Substitutions in a minibinder designed against a putative cell wall hydrolase

A tyrosine on a helix, in contact with a leucine and with phenylalanine rings from the starting binder, was the most distinctive residue of the target site. The target was a putative cell wall hydrolase from a viral metagenome, possibly a single domain of it, and the binder was an 87-residue miniprotein. All structures and outcomes were computed predictions, and none was tested experimentally.

Target sequence: MLQPGTILADELDDISVAKTIAGEAIGEGYVGMYAVACVIQNRMIKSSMSKRPILRPVEVTRVGFYGKDNKVALRGYLKAKKALLKLVYTLNRLELKDITGGATHFENVEAYGRPRWSKNMIITCKIGRHTFFKIRERS

Starting binder sequence: ELFVEKIGNIIIFIANFDGELNVLIRDSKTGETFTFEQDNVDGEDFTVDIETKKDGDKTIITVTVTYTVDGEDKTVTVTVTSDDDDQ

Modelled complex:
Amino acid sequence: MLQPGTILADELDDISVAKTIAGEAIGEGYVGMYAVACVIQNRMIKSSMSKRPILRPVEVTRVGFYGKDNKVALRGYLKAKKALLKLVYTLNRLELKDITGGATHFENVEAYGRPRWSKNMIITCKIGRHTFFKIRERS
Amino acid sequence: ELFVEKIGNIIIFIANFDGELNVLIRDSKTGETFTFEQDNVDGEDFTVDIETKKDGDKTIITVTVTYTVDGEDKTVTVTVTSDDDDQ
Repeated sequence: MLQPGTILADELDDISVAKTIAGEAIGEGYVGMYAVACVIQNRMIKSSMSKRPILRPVEVTRVGFYGKDNKVALRGYLKAKKALLKLVYTLNRLELKDITGGATHFENVEAYGRPRWSKNMIITCKIGRHTFFKIRERS
Repeated sequence: ELFVEKIGNIIIFIANFDGELNVLIRDSKTGETFTFEQDNVDGEDFTVDIETKKDGDKTIITVTVTYTVDGEDKTVTVTVTSDDDDQ
């Protein structure tokens, strides 16, 4: 049985994810925001094989994502709100067609340098100013 | 408007958002990526035509995107090759 508080919480979570995506990538255009959404989806998919599966995108964005705090991007979010919420709807269903080559991490390497955590990772692509990374498979 | 499809190992992404057209075509096997960006596109629409043709054991994929700028039709055409072998 649905309750009003539960419905409202789901909407706030979707808005939080949308703001996070915008804050991470509004400057890279829609393709960049779509790529960040793919990273979120890839993390959820990979977690399904773990002891603690990530079941919702907002669980991914609570840790290590800082875009929702970027007030410069808030204006971009408001302009792109309808498209971003549609993107989040598709993400919630795990229906994004991944354009990142399986990436689970990204960073604006030009601005912040190559992060230490990426030392043993494979670069999969660059989209906008973001470099995308996946975990190297041991053979 | 958004178009995302995968044909073999080739991922095709085309989006027109607020007059900014982005085309991204990626070979998921090799990592090779083509990108194209166009600002000031009229409206948020585009048309895409995808033609595939066999060439031995490879598939040639031609993607043509049509859009308008200041009332004039423009196109971008990208040809990529996909191996027929599955992984």

The binder's first strand placed L2 against target Y30 and Y34, and V4 and E5 against target K97. Its second strand presented F13 and F17 to target Y30 and nearby nonpolar side chains, and D18 in the following loop formed a salt bridge with target K79. On its third strand, N22, L24 and R26 met target V31, I127 and T124, respectively. Each variant was made from, and compared with, the parent sequence, meaning the best design up to that point.

F17Y added a hydroxyl to the binder ring that lay against target Y30, A80 and A83. The variant was predicted to bind about as well as the parent sequence, which was kept. The tyrosine still touched target Y30 and A83 but no longer A80, suggesting that the position could accommodate a hydroxyl without gaining anything from it.

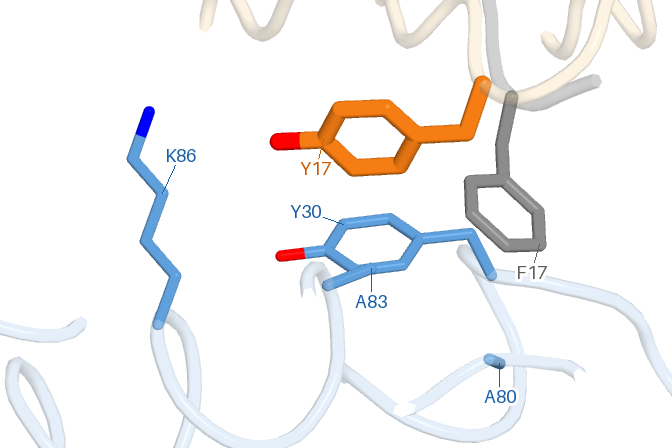
F17Y is shown with the old side chain in gray, the new one in orange and target Y30, A80, A83 and K86 in blue. Here and below, any dashes link polar atoms that lie close in one sampled model; the text goes by what most predictions agree on, which may be fewer bonds.

F13Y made the same chemical change to the binder ring seated among target Y30, V31, Y34 and I99. When binding was modelled, the variant bound less strongly than the parent sequence. Its position on the target was uncertain, so no new contacts could be assigned. A hydroxyl is costly to bury without a hydrogen-bond partner, which may have mattered in this largely nonpolar patch.

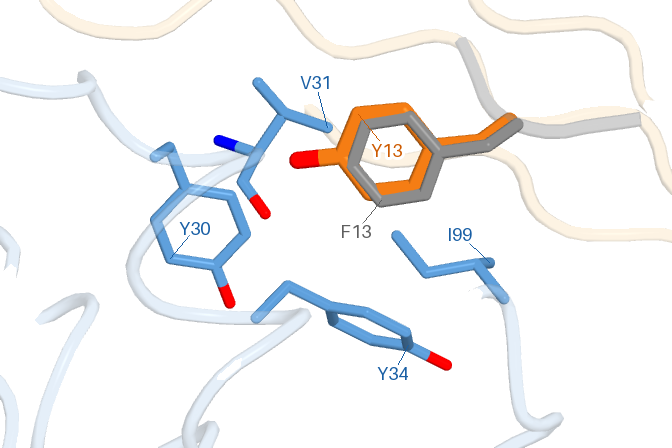
F13Y is shown with target Y30, V31, Y34 and I99.

L2K placed a lysine in the binder's first strand, where leucine had rested on target Y30 and Y34. Predicted binding after this substitution was weaker, and no reliable arrangement of the complex emerged. A flexible, charged side chain presumably covered the tyrosine rings less well than a branched hydrocarbon.

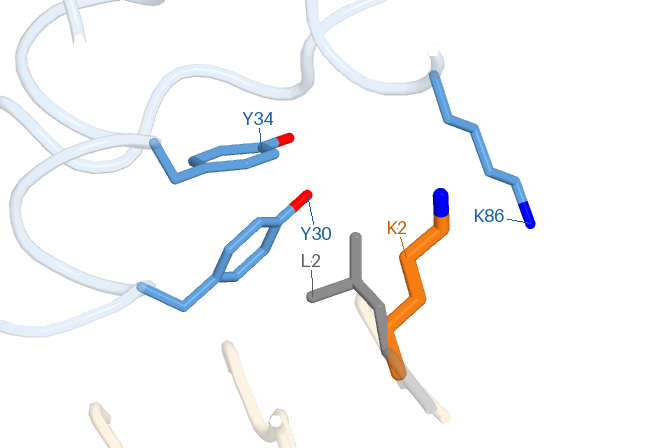
L2K is overlaid on the pose of the parent sequence, with target Y30, Y34 and K86.

N22H replaced a small amide in the binder's third strand, in contact with target V31, with an imidazole ring. According to the prediction, it probably impaired binding. The variant could not be placed with confidence, but the bulkier, more rigid side chain may have been unable to direct its polar atoms toward suitable partners.

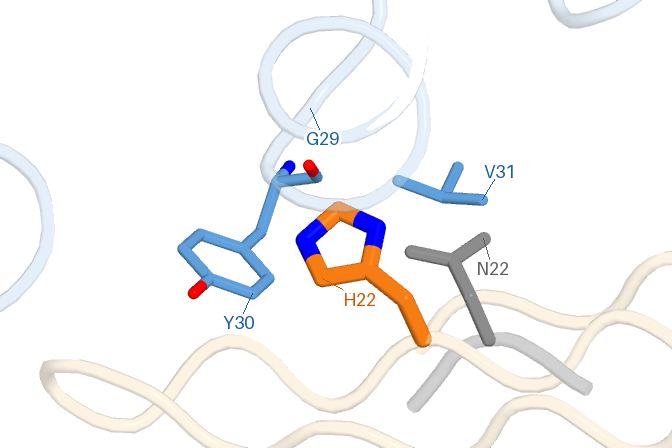
N22H is shown beside target G29, Y30 and V31.

N22M exchanged the same asparagine beside target V31 for a longer, nonpolar side chain. The computed outcome was a loss of binding, with no well-defined complex. Methionine might seem a natural neighbor for valine, so the result suggested that added hydrophobic surface could not make up for the missing amide.

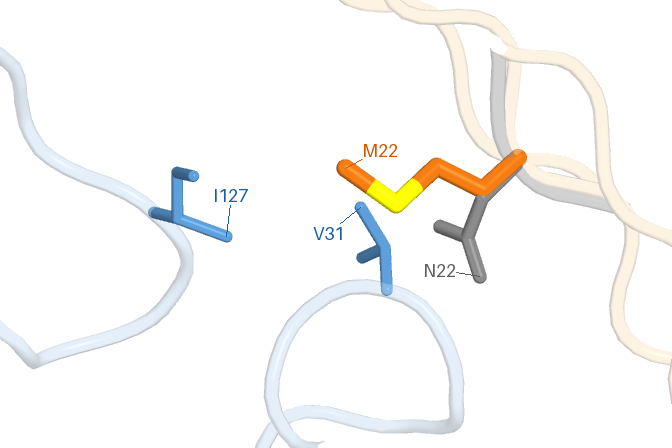
N22M is overlaid on the pose of the parent sequence, with target V31 and I127.

V4A trimmed a valine in the binder's first strand that lay against target K97 and also made a backbone hydrogen bond to it. The variant was predicted to bind worse, and its placement on the target was unreliable. Alanine offers less packing surface than valine and favors strands less, so the substitution may have loosened both the side-chain contact and the backbone that carried the hydrogen bond.

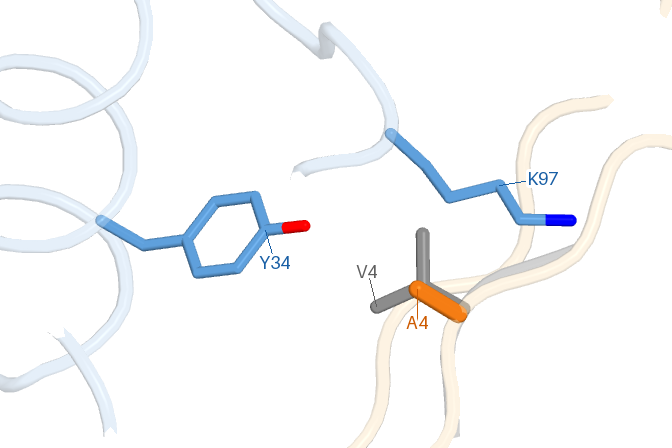
V4A is shown with target Y34 and K97.

N22Q kept the amide of the binder asparagine that touched target V31 and lengthened the side chain by one methylene. In the modelled comparison, the variant bound more strongly than the parent sequence, and it took over that role. The glutamine formed hydrogen bonds to the backbone of target E28, Y30 and V31 while resting against G29 and V31. The extra length apparently brought the amide up to these backbone groups, a combination of reach and hydrogen bonding that asparagine, histidine and methionine had not supplied.

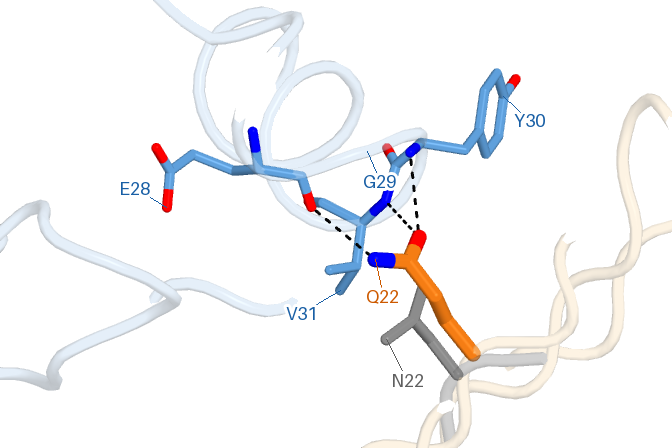
N22Q is shown with target E28, G29, Y30 and V31.

F13H put a smaller, polar ring in place of the binder phenylalanine that contacted target Y30, V31, Y34 and I99. Computed binding after the substitution was far weaker, and the complex was too uncertain for its contacts to be read. Aromatic character alone was seemingly insufficient here, perhaps because the nitrogens of histidine would have to give up water to enter the patch.

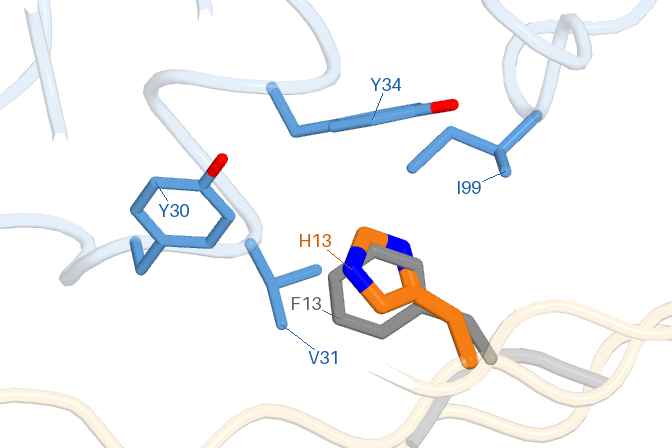
F13H is shown among target Y30, V31, Y34 and I99.

F13M replaced the same ring, on the same target residues, with a flexible but still nonpolar side chain. The prediction indicated that it probably weakened binding. Methionine nevertheless reached target Y30, V31, Y34 and I99, just as phenylalanine had. The contact partners therefore did not explain the difference, although a narrow, mobile chain may have filled the space less completely than a flat, rigid ring.

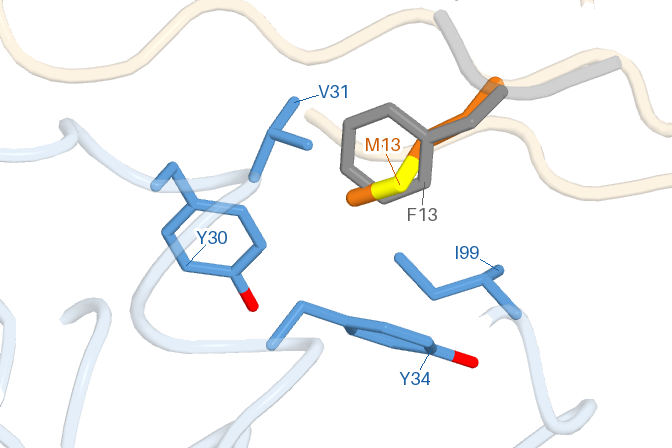
F13M is shown with target Y30, V31, Y34 and I99.

S28E introduced a longer, negatively charged side chain into a binder loop, where serine had made no consistent contact with the target. The predicted outcome was a large gain in binding, and the variant, now N22Q+S28E, became the parent sequence. The glutamate only grazed target D98 and G101, which did not account for a change of this size. An effect on the loop's conformation or on longer-range electrostatics was possible, but neither was established.

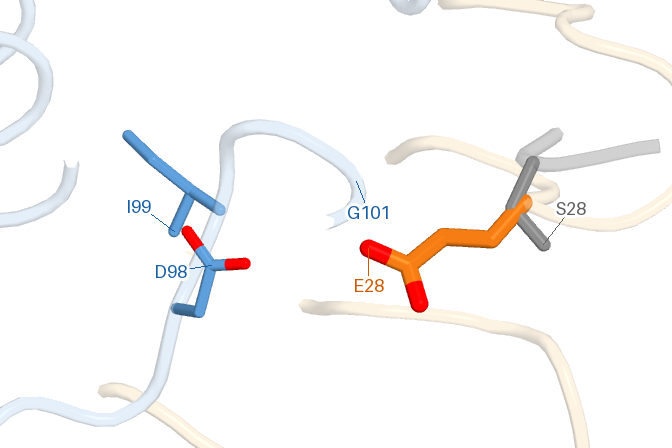
S28E is shown near target D98, I99 and G101.

V4Y placed a large aromatic residue in the binder's first strand, where valine now lay against target Y34 and K97 and retained its backbone hydrogen bond to K97. The variant was expected to bind far worse. The tyrosine touched target K97 and I99, but the hydrogen bond and the Y34 contact were gone. Elsewhere, binder E5 lost its salt bridge with target K97, binder F13 lost contact with target Y30, and binder L24 with target V31. The ring probably wedged the binder out of position. Together with V4A, this suggested a narrow tolerance for side-chain size.

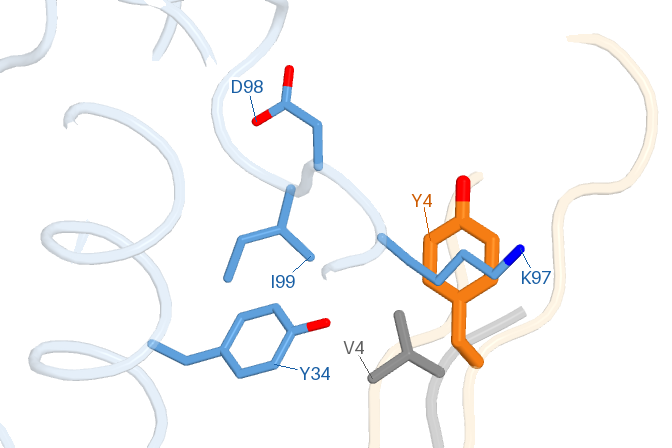
V4Y is shown with target Y34, K97, D98 and I99.

R26Y exchanged an arginine in the binder's third strand, hydrogen-bonded to the backbone of target T124, for tyrosine. When binding was computed, the variant bound about as strongly as the parent sequence, and it was not carried forward. The tyrosine instead bonded to the backbone of target I99 and leaned on C125, while binder F17 lost its contact with target A80. One set of interactions appeared to have been traded for another of similar value.

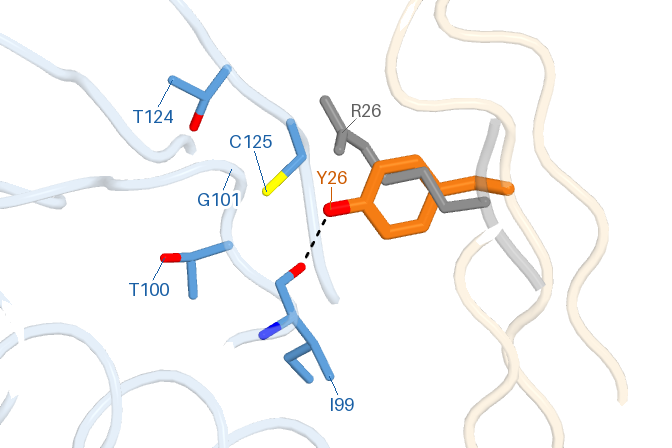
R26Y is shown with target I99, T100, G101, T124 and C125.

F13L substituted a branched aliphatic side chain for the binder ring that spanned target Y30, V31, Y34 and I99. Predicted binding afterward was much weaker, and no dependable binding geometry was found. Leucine is hydrophobic but shorter than phenylalanine and not flat, so it may have been unable to bridge these residues. With tyrosine, histidine and methionine also disfavored, the position seemed to need both the shape and the nonpolar character of a phenyl ring.

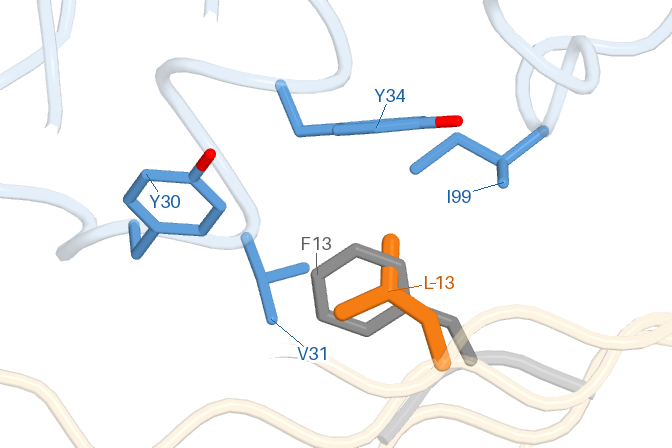
F13L is shown among target Y30, V31, Y34 and I99.

A15G removed a methyl group from the binder's second strand, between F13 and F17, where it had pressed against target Y30. According to the prediction, the substitution probably improved binding, and it was added to the parent sequence. Glycine made only marginal contact with target Y30, and binder V4 lost its backbone hydrogen bond to target K97. No new contact explained the gain, but removing the methyl may have given the target tyrosine more room to settle against the strand.

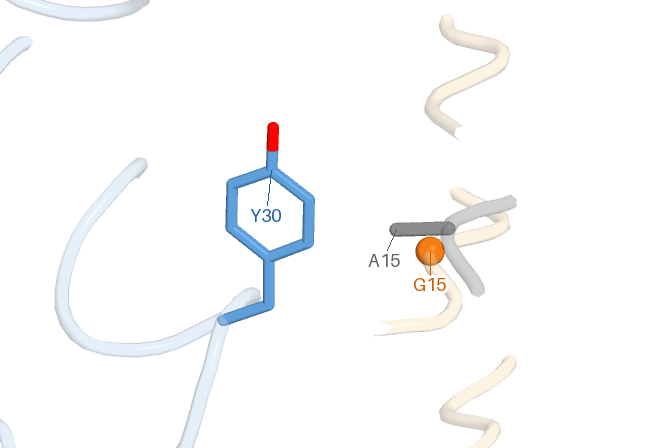
A15G is shown beside target Y30.

Q22N restored the original asparagine in place of the binder glutamine that bonded to the backbone of target E28, Y30 and V31 and rested on G29 and V31. The computed outcome was a large loss of binding. The shorter side chain kept only the contact with target V31. This reversal supported the inference that the reach of the amide mattered, and that it still did so after S28E and A15G had been incorporated.

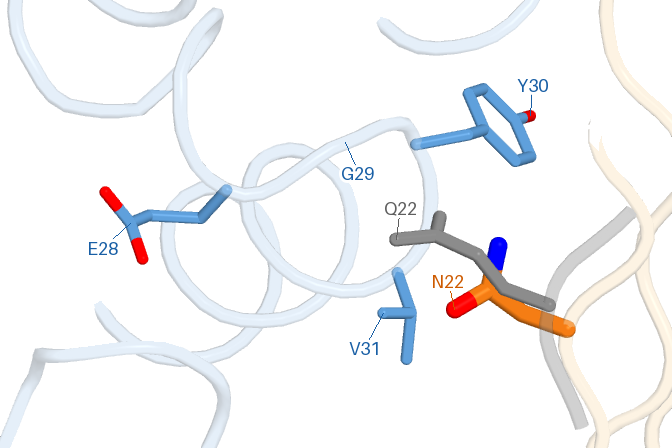
Q22N is shown with target E28, G29, Y30 and V31.

E28Y replaced the glutamate in the binder loop, which by then just brushed target G101, with an uncharged aromatic residue. The variant was predicted to bind worse, and glutamate was retained. The tyrosine did form a hydrogen bond to the backbone of target I99 and lay against I99, T100 and G101, so the contacts ran counter to the result. Since both serine and tyrosine fared worse than glutamate, the negative charge may have counted for more than direct contact.

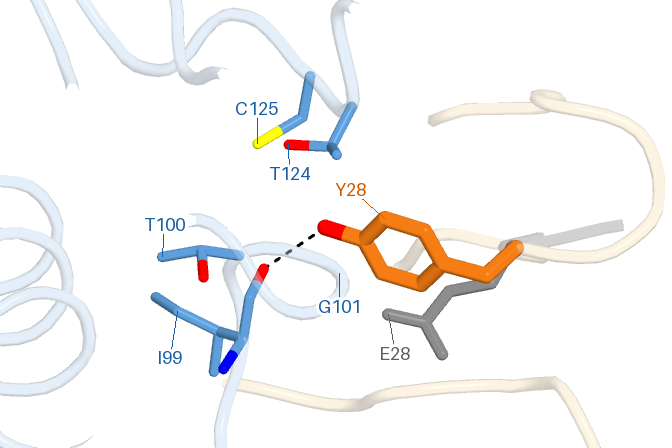
E28Y is shown with target I99, T100, G101, T124 and C125.

N16A reduced an asparagine in the binder's second strand, in only glancing contact with target Y30, to alanine. In the modelled comparison, the variant bound more strongly than the parent sequence and replaced it. The alanine was likewise scarcely in contact with target Y30, but the neighboring binder F17 gained a contact with target M33. The benefit was thus probably indirect, arising from a small adjustment of the strand that seated the adjacent ring more fully.

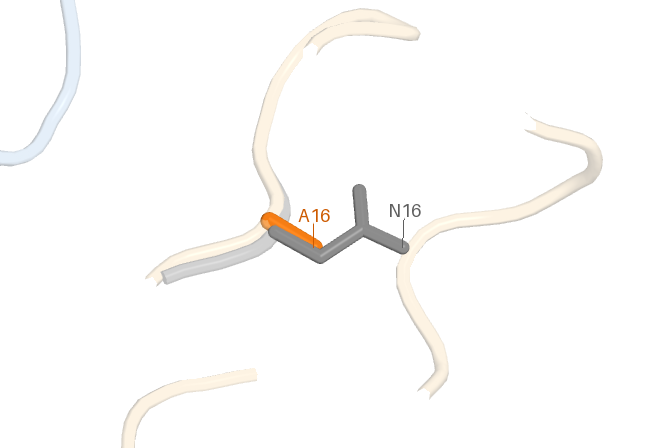
N16A is shown on the binder, with no target residue near enough to be drawn.

The best design overall was A15G+N16A+N22Q+S28E. It was predicted to bind far better than the starting binder, and its interface was modelled with confidence.

Final binder sequence: ELFVEKIGNIIIFIGAFDGELQVLIRDEKTGETFTFEQDNVDGEDFTVDIETKKDGDKTIITVTVTYTVDGEDKTVTVTVTSDDDDQ

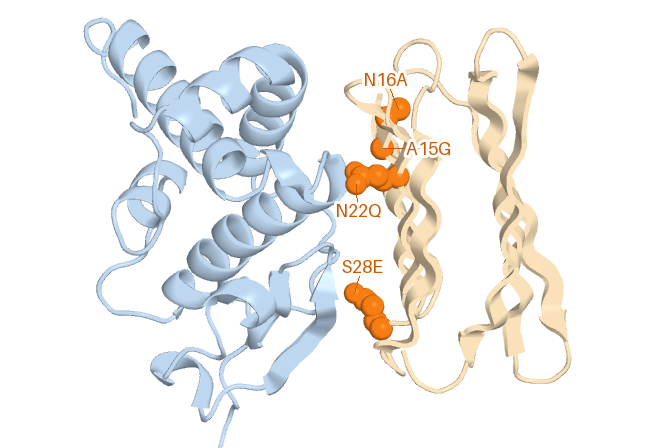
The whole final complex is shown with the target in pale blue, the binder in pale orange and the side chains that differ from the start as orange spheres.

Taken together, the predictions favored a binder that covered the target surface around Y30, V31 and Y34 with closely fitting nonpolar side chains. Binder position 13 called for phenylalanine, position 2 preferred leucine to lysine, and position 4 preferred valine to both a smaller and a larger residue. Binder F17, which finally contacted target I26, Y30, M33, K79 and A80, had tolerated replacement by tyrosine in the starting design. Binder I11 and L24 extended the nonpolar surface to target I99 and I127, although neither was varied. Small residues, glycine at binder position 15 and alanine at 16, were favored near target Y30.

Among the polar positions, the predictions favored glutamine at binder position 22, long enough to reach the backbone of target E28, Y30 and V31, and glutamate at binder position 28, despite its minimal contact. Binder position 26 accepted either arginine or tyrosine, each able to bond to the target backbone, and the unvaried binder E5 and D18 formed salt bridges with target K97 and K79. The changes to avoid were polar rings or aliphatic chains at binder position 13, lysine at 2, alanine or tyrosine at 4, a shorter, cyclic or nonpolar side chain at 22, and the exchange of the charge at 28 for extra aromatic contact.